# Refining a nanobody against a bacterial DUF5082 protein

The surface this nanobody covered was almost entirely helical. Most of it lay on a helix near the C-terminus of the target, a bacterial DUF5082 domain-containing protein, where glycines and alanines alternated with aromatic, aliphatic and polar side chains. A stretch near the N-terminus completed the site. All the complexes described here were computed models, so every outcome is a prediction rather than a measurement.

Target sequence: MGRAALQAQLHKLSKDFSTVTANILELESVKSTLSGVSTEITYELTDYDTVKTSYNLAGTSYEQETSNEEKLLKDASTKYEEHKTNTLSKLTIKIDELKSEAAGLRFGMNALSYEIANTEED

Starting nanobody: ELQLVESGGGLVQAGGSLTVSCAASGFTISDDIIGWSRQAPGKERELVAYISPYGRIRYEDTVKGRFTISRDNAKNTLYLQMNSLKPEDTAMYYCARATLGDSISFYWGQGTQVTVSG

Folding the sequences together gives this model.
């Protein structure tokens, strides 16, 4: 294979390496942003103990309704946390795959650069 | 069906020697650029050595004179003989293949761990 053909292959590898590296940076940014997203769903019932005590609402539908509402919010927050965790795991796997691809491209670019230096001009 | 399987890694004392092997299947190792890369904890993967289809051999500067790359075409196997090992040689060692031609493809194995103590 002549020097000109090796140089063309090196340019193609360099372009592919730039694309893969840019994709890694983009996915790492998305992963960082997602890591900071809160999945907590909160509802402030600041007067719950006061209302319960002041109005003698012992074991009533008010207390039961408040407990049911808290369970629904906790269940939803748990599902959001599961989704967030699964998405972060998938991003990590894809980033690792791209880093492995970048390593292969770097291996080939280093080898081709050396072969070009040791090949006569066409 | 293409596979590169590294073996021969292990724990060795500083100043010692170790040989790692890469068994290739699904292609002929003398037709491609084939070699070794390594990745130490927290570092990027780096080229260690390669053999070109034309027999040209290159070593990374820090291993030159200590490491010897070779291939056995009858066994379709690549070797890396590592002598005078140093703690900084501790890494996962990967067998790597780069095809040349109209389509450029890269393949590498799962790696074999080399740990140099002392």
């Amino acid at each position: 294979m002549g020097r000109a053909a090796l140089q063309a292959q090196l340019h193609k590898l360099s372009k592919d390496f730039s694309t893969v590296t840019a994709n890694i940076l983009e996915l790492e940014s998305v992963k960082s942003t997602l890591s900071g997203v809160s999945t907590e769903i909160t509802y402030e019932l600041t007067d719950y103990d006061t209302v319960k005590t002041s109005y003698n609402l012992a074991g009533t539908s008010y207390e039961q309704e408040t407990s049911n509402e808290e369970k629904l919010l906790k269940d939803a927050s748990t599902k959001y946390e599961e989704h967030k965790t699964n998405t972060l795991s998938k991003l990590t796997i894809k980033i690792d795959e791209l880093k492995s691809e970048a390593a292969g491209l770097r291996f080939g670019m280093n080898a081709l650069s050396y072969e070009i230096a040791n090949t006569e001009e066409d | 069906e293409l596979q590169l399987v590294e073996s021969g890694g292990g724990l060795v004392q500083a100043g010692g020697s170790l040989t790692v092997s890469c068994a290739a299947s699904g292609f002929t190792i003398s037709d491609d650029i084939i070699g070794w890369s390594r990745q130490a904890p927290g570092k990027e993967r780096e080229l260690v050595a390669y053999i070109s289809p034309y027999g040209r051999i290159r070593y990374e500067d820090t291993v030159k004179g200590r490491f010897t790359i070779s291939r056995d075409n009858a066994k379709n196997t690549l070797y890396l003989q590592m002598n005078s090992l140093k703690p900084e040689d501790t890494a996962m060692y990967y067998c790597a293949r780069a095809t040349l031609g109209d389509s450029i493809s890269f393949y590498w194995g799962q790696g074999t761990q080399v740990t140099v103590s002392g």

Residues are numbered sequentially along each chain, not by an antibody scheme. At the start, the binder's CDR1 lay against target Phe107 and Ala111, CDR2 reached target Tyr114, Glu115 and Asn118, and CDR3 spanned both parts of the site. Each trial edited the working design, meaning the best binder so far.

## Trial 1: Y54L+R58K

With Y54L+R58K introduced in CDR2, predicted affinity held steady. Leu54 lost the tyrosine's hydrogen bond to the backbone of target Met1. Lys58 lost the arginine's bond to the backbone of target Asn110 but still rested against Tyr114. Neither bond appeared essential, and neither edit was kept.

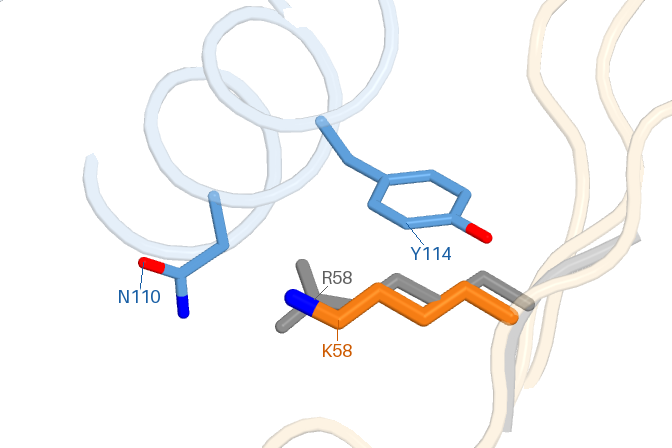
R58K beside target Asn110 and Tyr114, with the old side chain gray, the new one orange and target residues blue. The close-ups each come from a single predicted structure, whose polar contacts are dashed; only those that persist from model to model count as bonds in the text.

## Trial 2: R56D+I57T

Predicted affinity after R56D+I57T stood below that of the working design. In CDR2, Arg56 had formed a salt bridge with target Glu115, bonded to the Asn118 backbone and lain against Tyr114, which binder Ile57 only grazed. The variant could not be placed reliably, so its contacts are unknown. Aspartate may have been repelled by target Glu115, although the edits were not separated. Both were dropped.

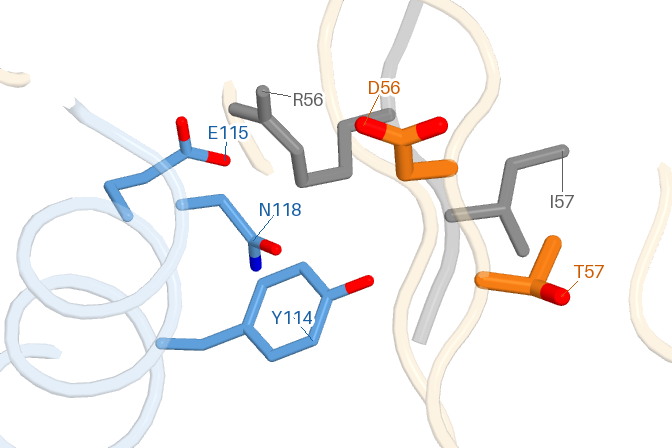
R56D+I57T with target Tyr114, Glu115 and Asn118.

## Trial 3: I104F

The interface with I104F was predicted to be better than the working design's. In CDR3, Ile104 had contacted only target Leu13, whereas Phe104 also covered Gly104, Leu105 and Gly108, taking over the leucine contacts from binder Phe106. Glycines leave a shallow hollow on a helix, which a flat ring probably filled well. The edit was carried forward.

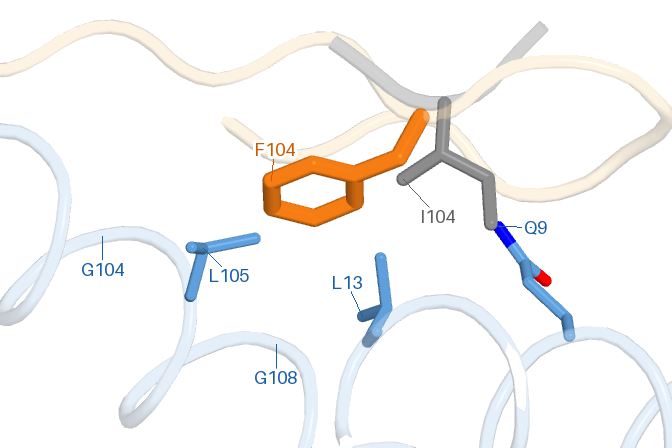
I104F among target Gln9, Leu13, Gly104, Leu105 and Gly108.

## Trial 4: G101Q

Set against the working design, G101Q was predicted to be equivalent. Glycine and glutamine both bonded to target Gln9 through the CDR3 backbone, an interaction that needs no particular side chain. Other hydrogen bonds rearranged without net benefit, and Gly101 stayed.

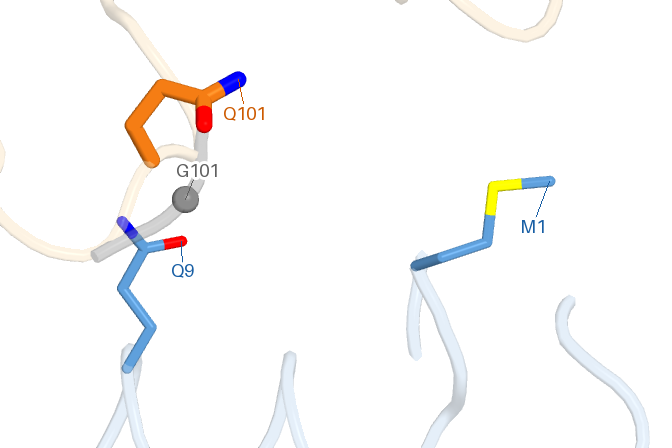
G101Q near target Met1 and Gln9.

## Trial 5: F106Y

After F106Y, the binder was expected to bind as before. This CDR3 ring remained on target Gly104 while exchanging contact with Phe107 for Glu101. The added hydroxyl found no steady hydrogen bond with the target, and the edit was set aside.

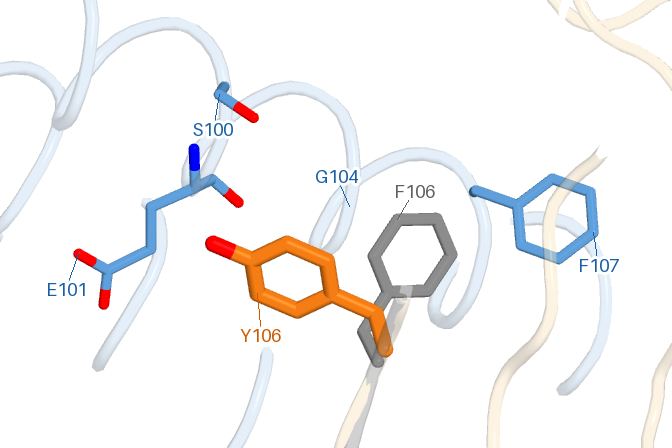
F106Y with target Ser100, Glu101, Gly104 and Phe107.

## Trial 6: F104V

Compared with the working design, F104V gave weaker predicted binding. Valine reached target Leu13 but left Gly104, Leu105 and Gly108. Binder Phe106 picked up much of that surface, apparently without making up for the missing ring. Phe104 was retained.

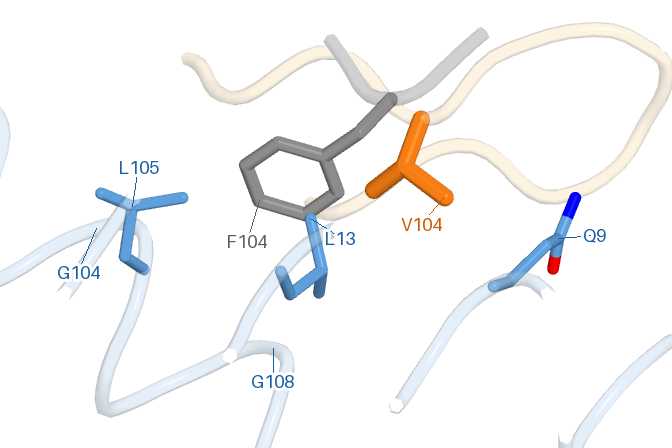
F104V among target Gln9, Leu13, Gly104, Leu105 and Gly108.

## Trial 7: S103P

With S103P introduced in CDR3, predicted affinity rose. Serine had made no lasting target contact, and proline only brushed target Gln9. Farther away, binder Ser52 replaced Tyr50 as a hydrogen-bond partner of target Glu115. Proline restricts the backbone and may have steadied the loop beside Phe104, but its own contacts do not explain the gain. The edit was kept.

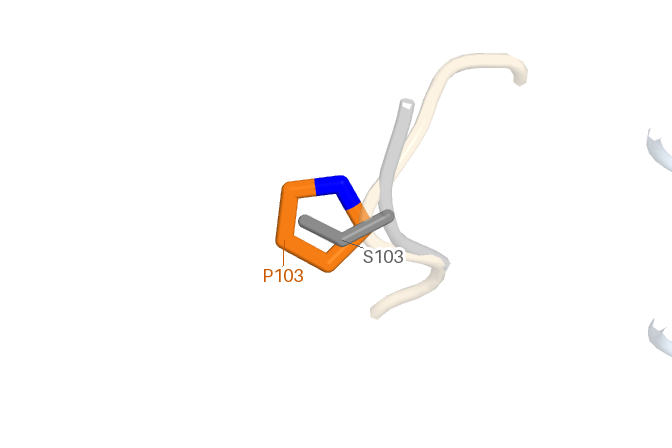
S103P, with no target residue near enough to be drawn.

## Trial 8: R58K

Predicted affinity after R58K alone stood level with that of the working design. Lysine again preserved the contact with target Tyr114 and gave up the bond to the Asn110 backbone. Either residue's long aliphatic stem can lie against a ring, which may explain the tolerance. The edit was not adopted.

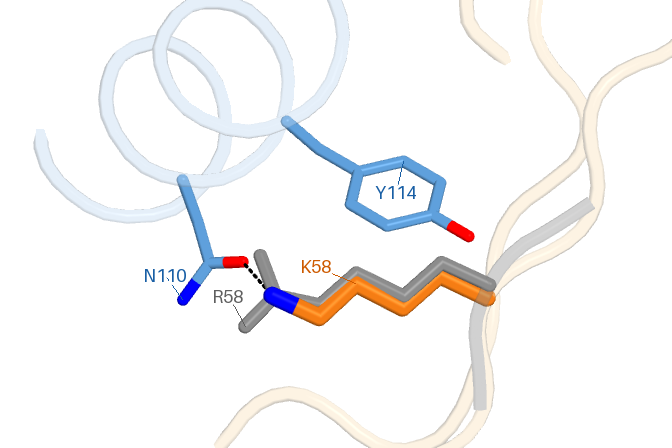
R58K beside target Asn110 and Tyr114.

## Trial 9: Y54I

The modelled interface with Y54I was better than the working design's. This CDR2 position lost its bond to the target Met1 backbone and formed no stable replacement. Meanwhile, binder Tyr50 took back the bond to target Glu115 from Ser52, and binder Arg56 regained its bond to the target Asn118 backbone. The benefit may have been indirect, and the contacts leave unclear why leucine in trial 1 brought none. Ile54 was carried forward.

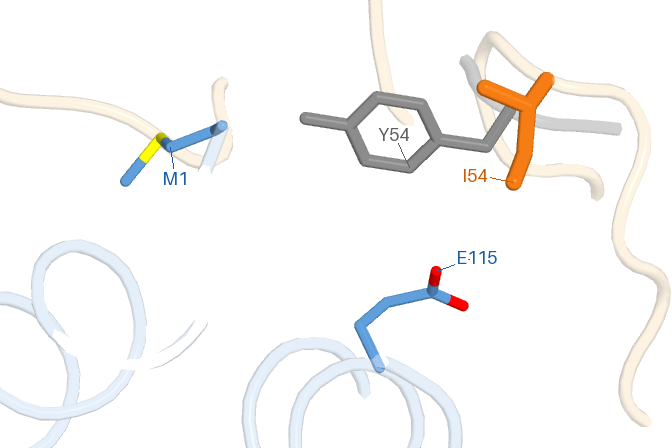
Y54I with target Met1 and Glu115.

## Trial 10: R56N+F104I

Set against the working design, R56N+F104I was predicted to be far worse. Asn56 hydrogen-bonded to target Glu115 but lost the salt bridge and the reach to Asn118. Ile104 touched target Gln9 and Leu13 while leaving the glycine hollow. Weakening two separate patches at once probably explained the size of the drop, and both edits were discarded.

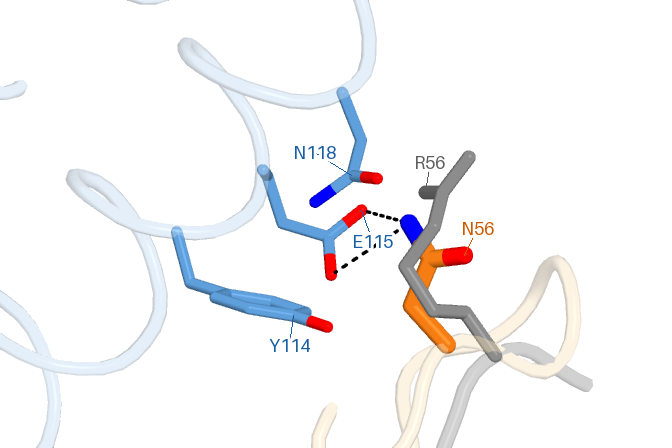
R56N with target Tyr114, Glu115 and Asn118.

## Trial 11: R56N

After R56N alone, the binder was expected to bind more loosely. The short, neutral asparagine scarcely reached target Glu115 and lost the arginine's hold on Tyr114 and Asn118. This isolated a contribution from Arg56, which stayed, and suggested that F104I had added to the larger loss in trial 10.

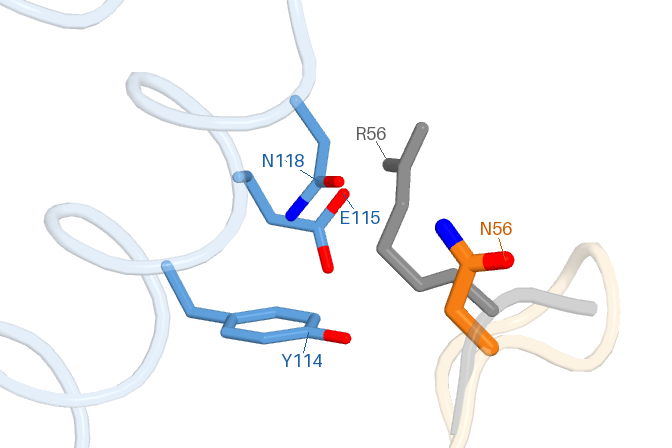
R56N beside target Tyr114, Glu115 and Asn118.

## Trial 12: A98V

Compared with the working design, A98V gave equivalent predicted binding. Both residues at this CDR3 position sat against target Phe107. Binder Ile33 lost its contact with that ring while other contacts formed, so the extra bulk seemed only to redistribute the packing. Ala98 remained.

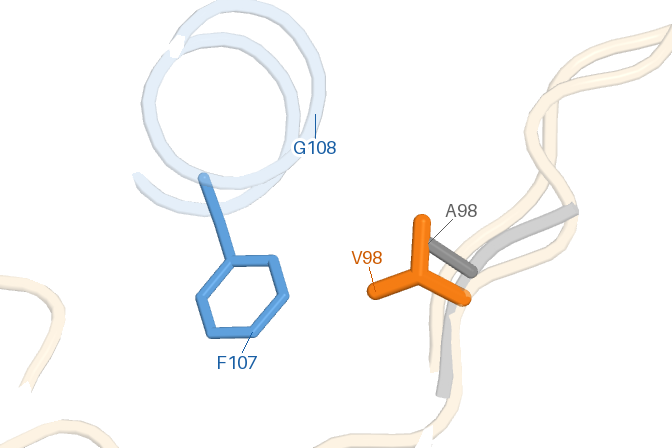
A98V next to target Phe107 and Gly108.

## Trial 13: D102K

With D102K introduced in CDR3, predicted affinity was essentially unchanged. Asp102 had formed a salt bridge with target Lys12, whereas Lys102 bonded through its backbone to target Gln9. Salt bridges can add little when water competes for the charges, which may be why even a reversal was tolerated. The edit was not kept.

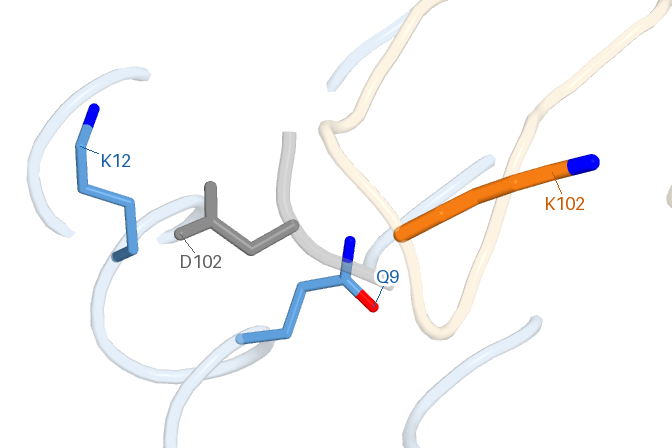
D102K near target Gln9 and Lys12.

## Trial 14: F104H

Predicted affinity after F104H fell below that of the working design. Histidine left the patch formed by target Leu13, Gly104, Leu105 and Gly108 and merely skimmed Asp16. Its smaller, more polar ring probably suited that nonpolar surface poorly, so being aromatic was not enough. Phe104 stayed.

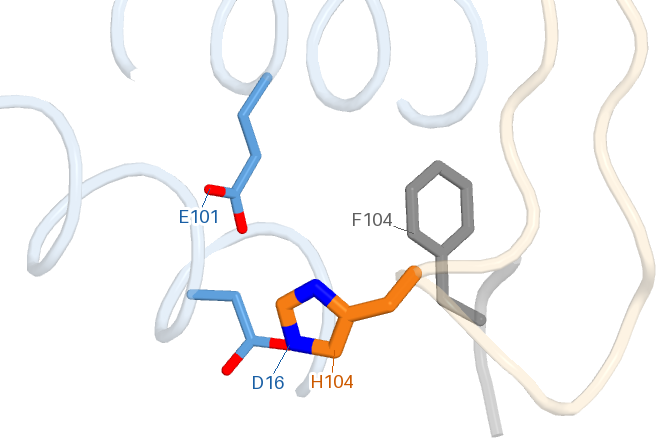
F104H with target Asp16 and Glu101, the old binder laid onto the new pose.

## Trial 15: D102I

The interface with D102I was predicted to match the working design's. Isoleucine gave up the salt bridge to target Lys12 and made only glancing contact with Gln9. As with D102K, the bridge appeared dispensable, but removing it offered no advantage, and Asp102 remained.

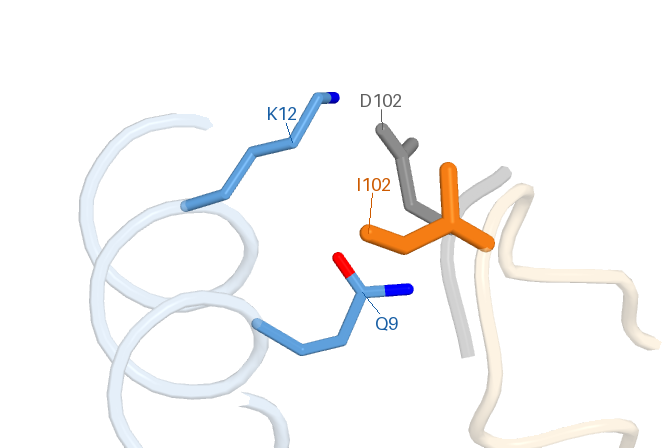
D102I near target Gln9 and Lys12.

## Trial 16: G35F+R56H

Set against the working design, G35F+R56H was predicted to be worse. In CDR1, Phe35 pressed against target Phe107 and Ala111, where glycine had hardly touched Phe107. His56 kept the arginine's neighbours and hydrogen-bonded to target Glu115, but lacked the salt bridge and the Asn118 backbone bond. Binder Tyr50 also lost its hydrogen bonds. Lost charge, crowding or both could have been responsible, and the pair was dropped.

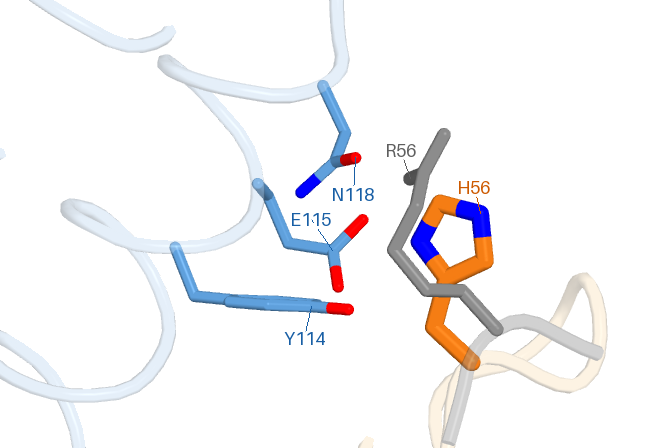
R56H with target Tyr114, Glu115 and Asn118.

## Trial 17: F104W

After F104W, the binder was expected to bind about as tightly as before. Tryptophan still covered target Leu13, Gly104 and Leu105, though not Gly108. Another large, mostly nonpolar ring thus seemed acceptable, but the extra size brought no gain, and Phe104 was retained.

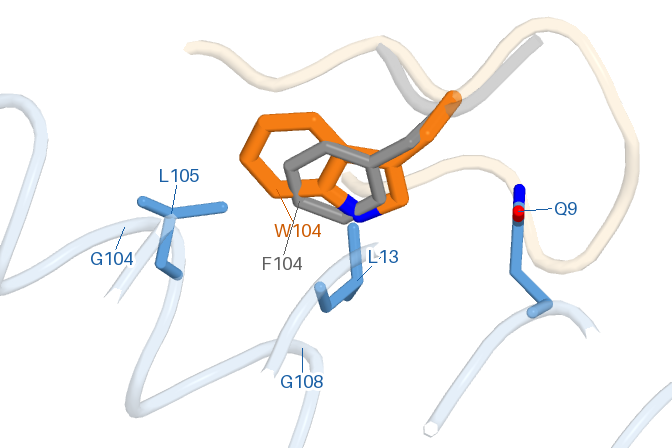
F104W among target Gln9, Leu13, Gly104, Leu105 and Gly108.

## Trial 18: R58K+A96L

Compared with the working design, R58K+A96L gave stronger predicted binding. Lys58 stayed on target Tyr114 without the bond to Asn110. At the base of CDR3, Leu96 met target Phe107 as alanine had, and binder Tyr50 gained contact with that ring as binder Phe106 lost it. Since R58K alone had been neutral earlier, fuller packing by leucine is a plausible explanation, although A96L was never tried alone. Both edits were carried forward.

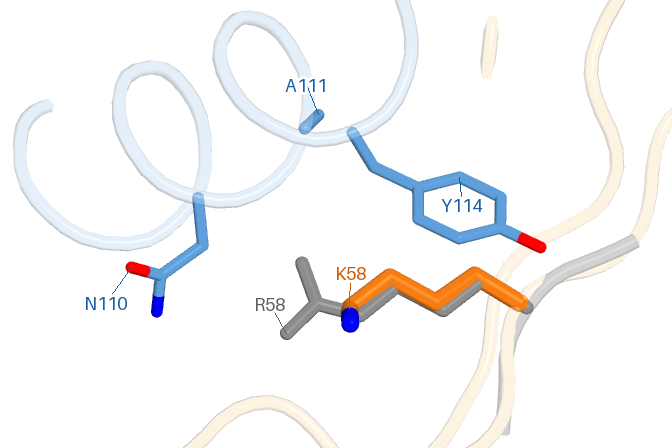
R58K with target Asn110, Ala111 and Tyr114.

## Trial 19: F104L+F106P

With F104L+F106P introduced, predicted affinity fell sharply. Leu104 only brushed target Leu13 and Leu105, and Pro106 lost the phenylalanine's contacts with target Glu101 and Gly104. Binder Leu100 also came away from target Ala111 and Leu112. Removing both rings probably undermined CDR3 packing, and proline may have distorted the backbone, but the two effects cannot be separated. Neither edit was kept.

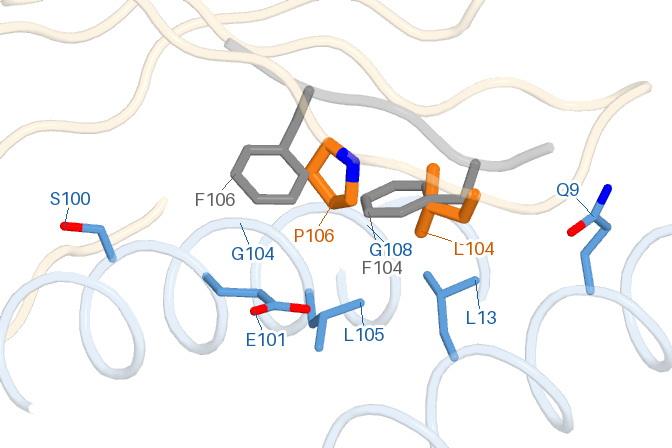
F104L+F106P with target residues including Leu13, Glu101, Gly104, Leu105 and Gly108.

## The final design

The best design overall carried Y54I+R58K+A96L+S103P+I104F. It was predicted to bind far better than the starting nanobody, and its interface was modelled with confidence.

Final nanobody: ELQLVESGGGLVQAGGSLTVSCAASGFTISDDIIGWSRQAPGKERELVAYISPIGRIKYEDTVKGRFTISRDNAKNTLYLQMNSLKPEDTAMYYCLRATLGDPFSFYWGQGTQVTVSG

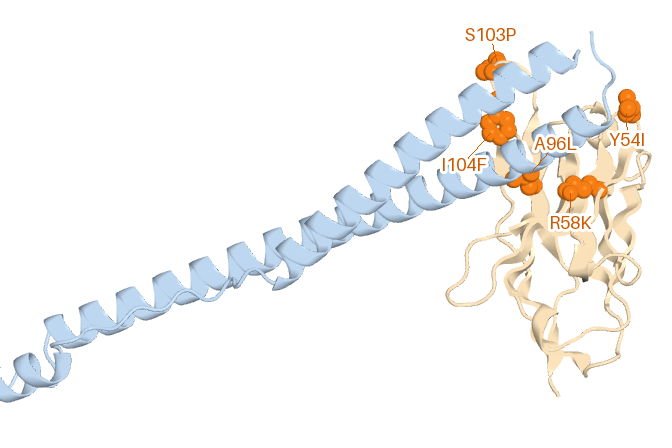
The whole final complex, with the target pale blue, the binder pale orange and side chains that differ from the start as orange spheres.

## What this target wants from a binder

The predictions favor a large, nonpolar aromatic ring at binder position 104, either phenylalanine or tryptophan, lying over the target's glycine hollow between Leu13 and Leu105. At binder position 56 they favor arginine, whose charge pairs with target Glu115 and whose length spans Tyr114 and Asn118.

Between these anchors, they favor hydrophobic packing around target Phe107, supplied here by binder Ile33, Leu47, Tyr50, Leu96 and Ala98, with phenylalanine or tyrosine at binder position 106 over target Gly104. Binder Pro103 and Ile54 are also preferred, probably for indirect reasons. Binder positions 58, 101 and 102 tolerated the substitutions tried, so a modelled hydrogen bond or salt bridge is not always one to protect.

The predictions argue against aliphatic or polar replacements at binder position 104 and shorter, neutral or acidic ones at 56. The largest losses came when the ring at 104 was removed together with either Arg56 or Phe106.